The chemical problem at this site on small ribosomal subunit protein bS6, from Candidatus Niyogibacteria, was to cover two hydrophobic surfaces bordered by charged residues, one centred on β-strands and the other on a helix near the C-terminus. All structures and outcomes here were computed by prediction and may not reflect real binding.

Target sequence: MEKESDPRLYEISYLVKADDDQSAAVEAASVSGAIEKEHGIVTSQNSPVRKTLSYPVDGAKDGWWGWIKFMAKPEVLAAIEGELKEIKQIFRFSIFKINKADMAERPARKRRVVPVPPAEKTDIAEIDKKLEEMLGN

Starting binder, a 75-residue helical miniprotein: SERERIERLFRELMELLYILAYRAEIEEEIYEGFVRFSYRKMREARSLSEFKETMRFVFEFAMALYREELAARQQ

Binder helices 2 and 3 lay against target Ile41 and Met71 on the strands, while helices 1 and 3 met target Ile124, Leu131, Met134 and Leu135. Each mutant was made from, and compared with, the best design so far.

Mutant 1 combined binder Glu27 to Gln with Phe61 to Leu, and predicted binding was greatly reduced. Glu27, in a loop, had touched target Met103, and Phe61, in helix 3, had rested among target Pro7, Ile41, Met71 and Ala72. The mutant could not be placed reliably on the target. Leucine may have underfilled the ring's site, but the mutations were not tested separately.

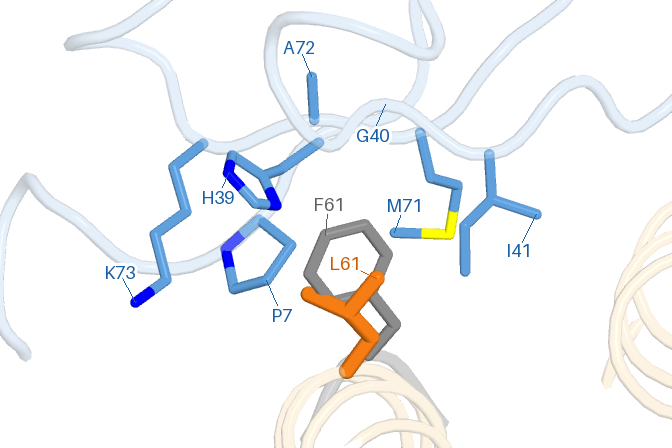
Binder Phe61 to Leu near target Pro7, Ile41, Met71 and Ala72, with the old side chain gray, the new one orange and target residues blue. Here and below, any dashes link polar atoms that lie close in one sampled model; the text follows the consensus of the predictions, so the two can differ.

In mutant 2, the predicted effect of binder Gly33 to Ser with Arg67 to His was strongly negative. Gly33, in helix 2, had grazed target Val42 and Thr43, and Arg67, in helix 3, had formed a salt bridge with target Asp6. No dependable binding position emerged. Either crowding by serine or the shorter, largely uncharged histidine could have been responsible.

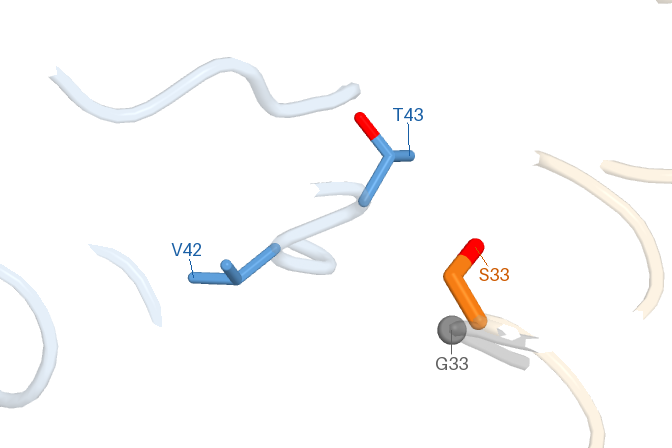
Binder Gly33 to Ser beside target Val42 and Thr43.

Mutant 3, binder Tyr22 to Phe, left the modelled hold on the target about as it was. The helix 1 tyrosine had leaned on target Pro117 and Pro118, whereas phenylalanine found no consistent partner. Binder Tyr18 also lost its hydrogen bond to the target Val116 backbone, suggesting that these loop contacts contributed little. Tyr22 was kept.

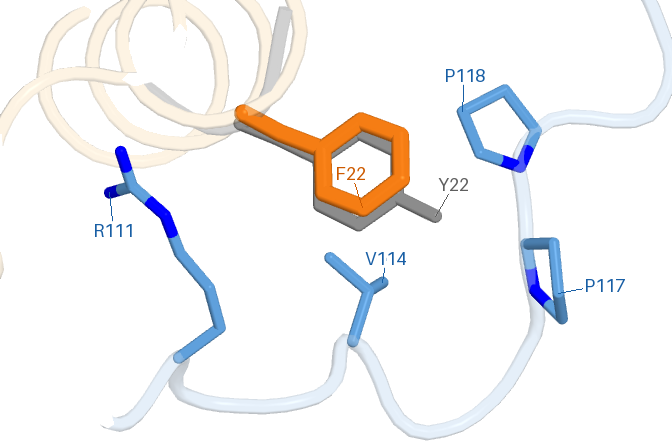
Binder Tyr22 to Phe with target Arg111, Val114, Pro117 and Pro118.

With binder Leu65 changed to Met, mutant 4 was expected to bind about equally well. Both hydrophobic side chains reached target Met71 from helix 3. Packing shifted elsewhere and salt bridges to target Asp6 and Lys100 disappeared, with no clear net effect. Leu65 stayed.

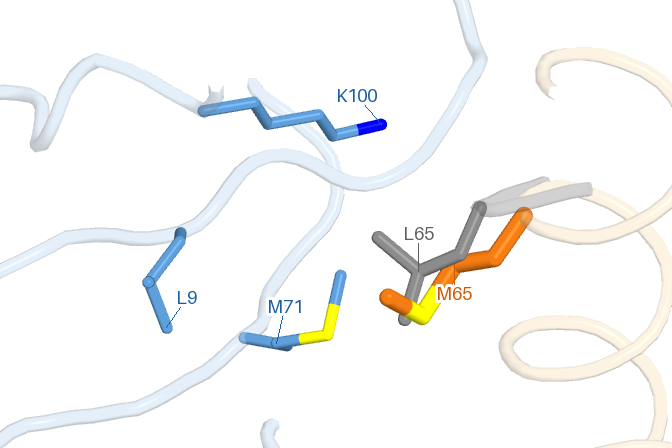
Binder Leu65 to Met with target Leu9, Met71 and Lys100.

Under binder Met63 to Phe, in mutant 5, predicted affinity went up. Methionine had reached only target Ile124 from helix 3, whereas phenylalanine also lay against Asp128 and Leu131. The broad, rigid ring probably covered successive turns of the target helix more fully. This became the best design so far.

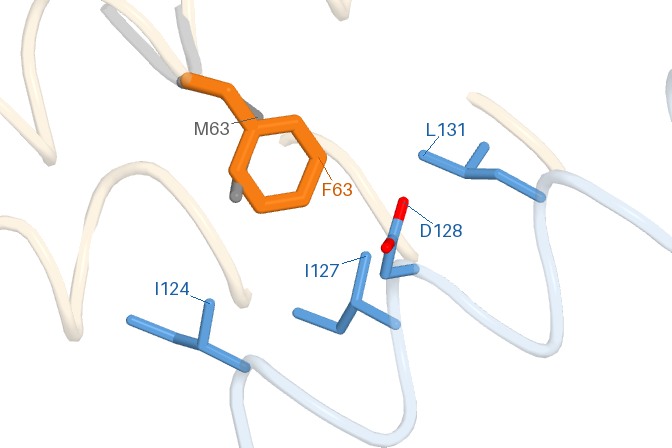
Binder Met63 to Phe with target Ile124, Ile127, Asp128 and Leu131.

Mutant 6 carried binder Tyr66 to Thr, and computed binding was down. Both residues touched target Ile124, so the contacts alone did not explain the decline. Small, β-branched threonine may have buried less surface or suited helix 3 poorly. Tyr66 was retained.

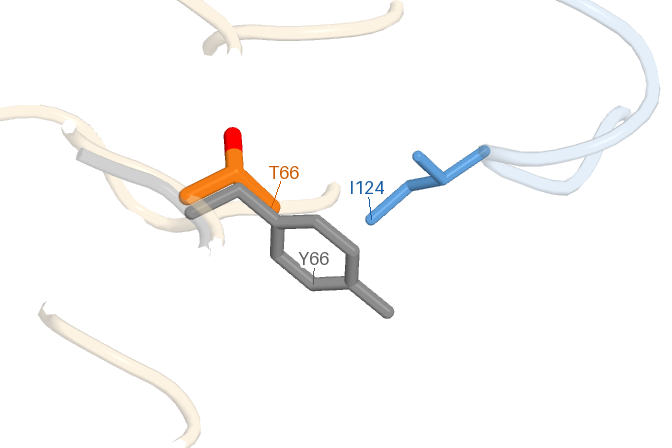
Binder Tyr66 to Thr beside target Ile124.

Mutant 7 combined binder Ile19 to Lys, Ala24 to Val and Gly33 to Leu, and the prediction was for much weaker binding. Ile19, in helix 1, had contacted target Pro118 and Ile127; Ala24 had no regular partner; and Gly33 had skimmed target Val42 and Thr43. The mutant's placement was uncertain. A charge against hydrophobic residues or added bulk at position 33 were plausible causes, although neither was isolated.

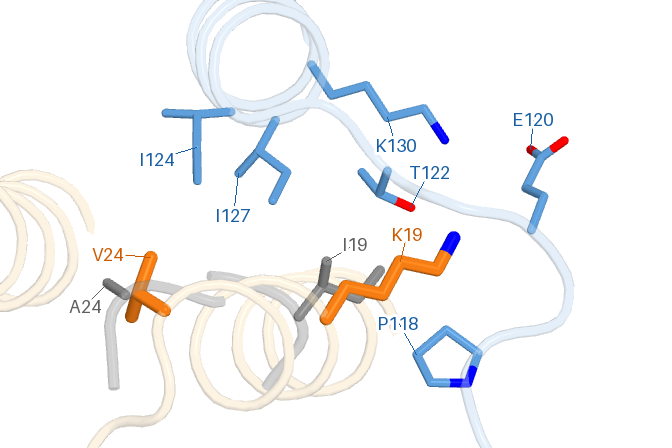
Binder Ile19 to Lys and Ala24 to Val, with target Pro118, Thr122, Ile124 and Ile127.

In mutant 8, the predicted effect of binder Phe57 to Trp was positive. The helix 3 phenylalanine had only brushed target His39 and Ile41, whereas tryptophan settled against His39. The larger indole presumably bridged a gap at this edge of the site. Trp57 was carried forward.

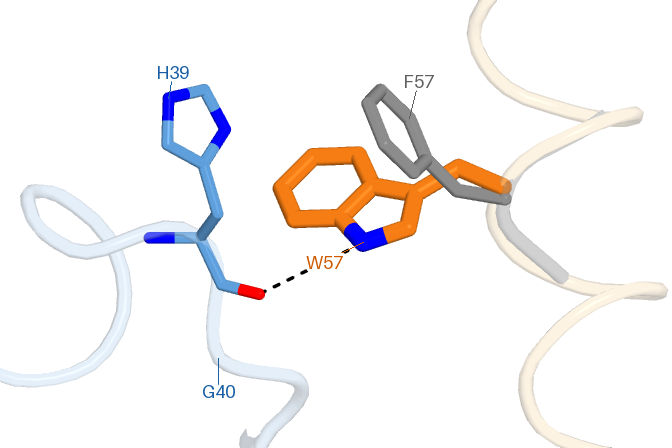
Binder Phe57 to Trp with target His39 and Gly40.

Mutant 9, binder Phe37 to Tyr, left the modelled hold essentially unchanged. The helix 2 ring stayed on target Ile41 but lost contact with Glu36, while binder Trp57 gained contact with target Lys73. The hydroxyl appeared tolerated without adding a hydrogen bond to the target, and this mutant was not adopted.

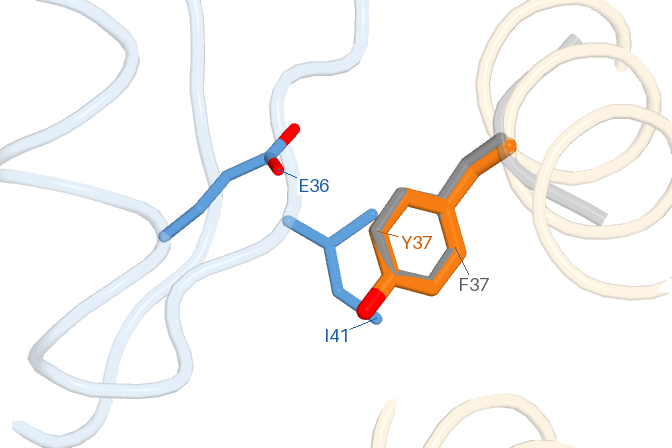
Binder Phe37 to Tyr with target Glu36 and Ile41.

With binder Arg23 to Leu, Glu25 to Tyr and Phe37 to Tyr together, mutant 10 was expected to bind better. In helix 1, Arg23 had touched target Ile124 and hydrogen-bonded to the backbone of Glu120 and Thr122; leucine gave up those bonds and packed against Asp123 and Ile124. Loop position 25 had no lasting target contact before or after, and Tyr37 again lay on target Ile41. Since Tyr37 alone had been neutral, the gain probably required one or both of the other mutations, perhaps through hydrophobic cover of Ile124. All three were kept.

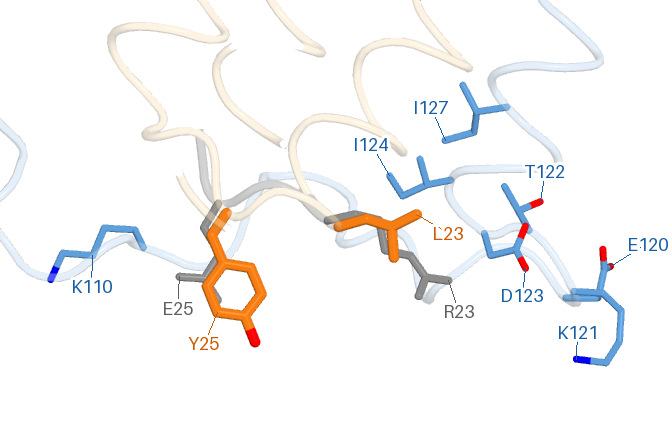
Binder Arg23 to Leu and Glu25 to Tyr, with target Glu120, Thr122, Asp123 and Ile124.

Under binder Leu65 to Ala with Tyr66 to Phe, in mutant 11, predicted affinity fell sharply. Leu65 had by then spanned target Leu9 and Met71, but alanine reached only Met71. Phe66 preserved the contact with target Ile124. A cavity at position 65 would fit the earlier tolerance of methionine, though loss of the Tyr66 hydroxyl could also have mattered. Neither mutation was kept.

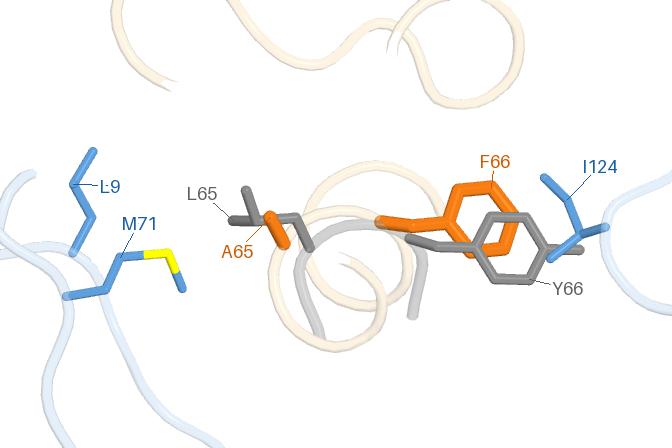
Binder Leu65 to Ala and Tyr66 to Phe, with target Leu9, Met71 and Ile124.

Mutant 12 carried binder Phe59 to Leu, and computed binding was about flat. Either side chain met target Leu131 from helix 3, suggesting that this contact did not require an aromatic ring. Phe59 remained.

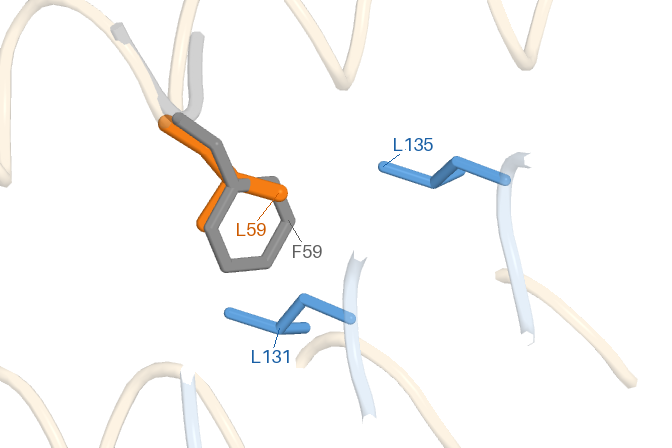
Binder Phe59 to Leu with target Leu131 and Leu135.

Mutant 13 paired binder Tyr18 to Gly with Glu28 to Gln, and the prediction was for enhanced binding. Tyr18, in helix 1, had rested on target Val116, whereas glycine scarcely reached Val114. In helix 2, Glu28 had grazed target Arg109, and glutamine lay against Arg112. Removing a ring, and an acid near arginines, was not an obvious route to improvement; the target loop may have settled differently. Both mutations were carried forward, their separate contributions unknown.

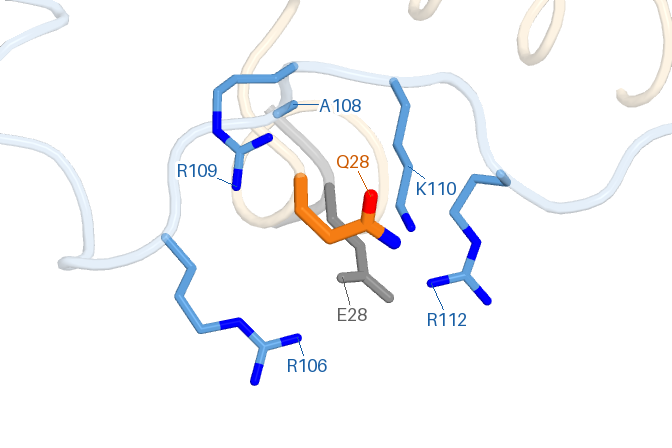
Binder Glu28 to Gln with target Arg106, Arg109, Lys110 and Arg112.

In mutant 14, the predicted effect of binder Phe63 to Tyr was roughly neutral. Tyrosine still covered target Ile124 and Leu131 and now hydrogen-bonded to Asp128. That bond may only have repaid the cost of stripping water from the polar groups. Phe63 was retained.

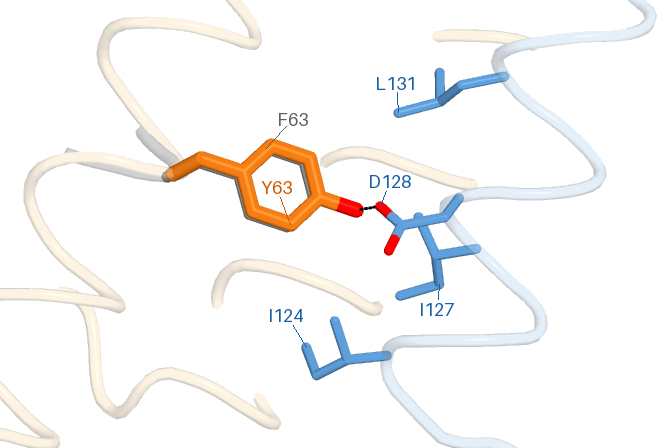
Binder Phe63 to Tyr with target Ile124, Ile127, Asp128 and Leu131.

Mutant 15, binder Tyr31 to His, left the modelled hold much as before. Neither residue at this helix 2 position engaged the target consistently, which probably explained the tolerance. Tyr31 stayed.

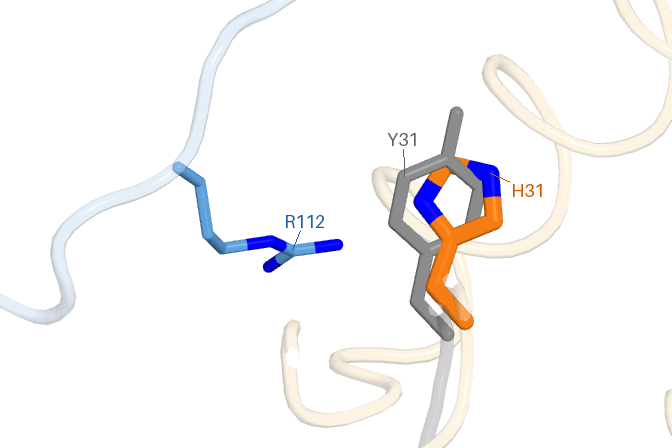
Binder Tyr31 to His near target Arg112.

With binder Ile19 changed to Val, mutant 16 was expected to bind about as well. Valine kept the contact with target Ile127 and exchanged Val116 for Pro118, so a slightly smaller hydrophobic residue seemed sufficient. Ile19 was kept.

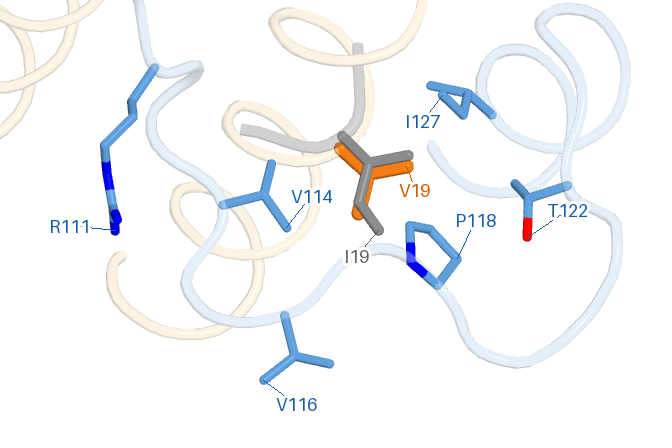
Binder Ile19 to Val with target Val116, Pro118 and Ile127.

The best design overall was mutant 13, predicted to bind far better than the starting binder through a confidently modelled interface. It carried Tyr18 to Gly, Arg23 to Leu, Glu25 to Tyr, Glu28 to Gln, Phe37 to Tyr, Phe57 to Trp and Met63 to Phe.

Final sequence: SERERIERLFRELMELLGILAYLAYIEQEIYEGFVRYSYRKMREARSLSEFKETMRWVFEFAFALYREELAARQQ

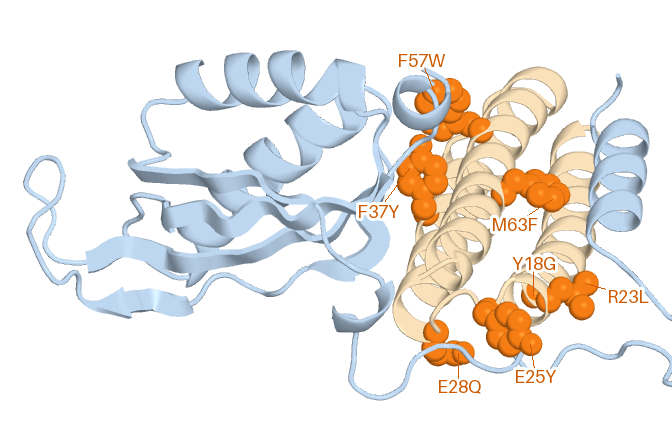
The final complex, with the target pale blue, the binder pale orange and side chains that differ from the start shown as orange spheres.

The predictions favored broad hydrophobic cover of both target surfaces. The clearest gains came from binder Phe63 across target Ile124 to Leu131, where tyrosine served about equally, and binder Trp57 against target His39. Along the target helix, the favored design also used binder leucines 9, 13, 16 and 23, Ile or Val at 19, Phe or Leu at 59, and Tyr66. On the strands it used Phe34, Phe61, Phe or Tyr at 37, and Leu or Met at 65. Binder Glu29, Arg40, Glu60, Arg67 and Glu69 paired with target Lys69, Glu36, Lys73, Asp6 and Lys100, respectively, although none was tested alone.

Added hydroxyls at binder positions 37 and 63 brought no clear predicted benefit alone, and threonine at 66 was disfavored. Shrinking Phe61 or Leu65, enlarging Gly33, charging position 19 and replacing Arg67 each occurred in mutants predicted to bind far worse. Because those mutations always accompanied others, they remained suspected liabilities, best avoided until tested individually.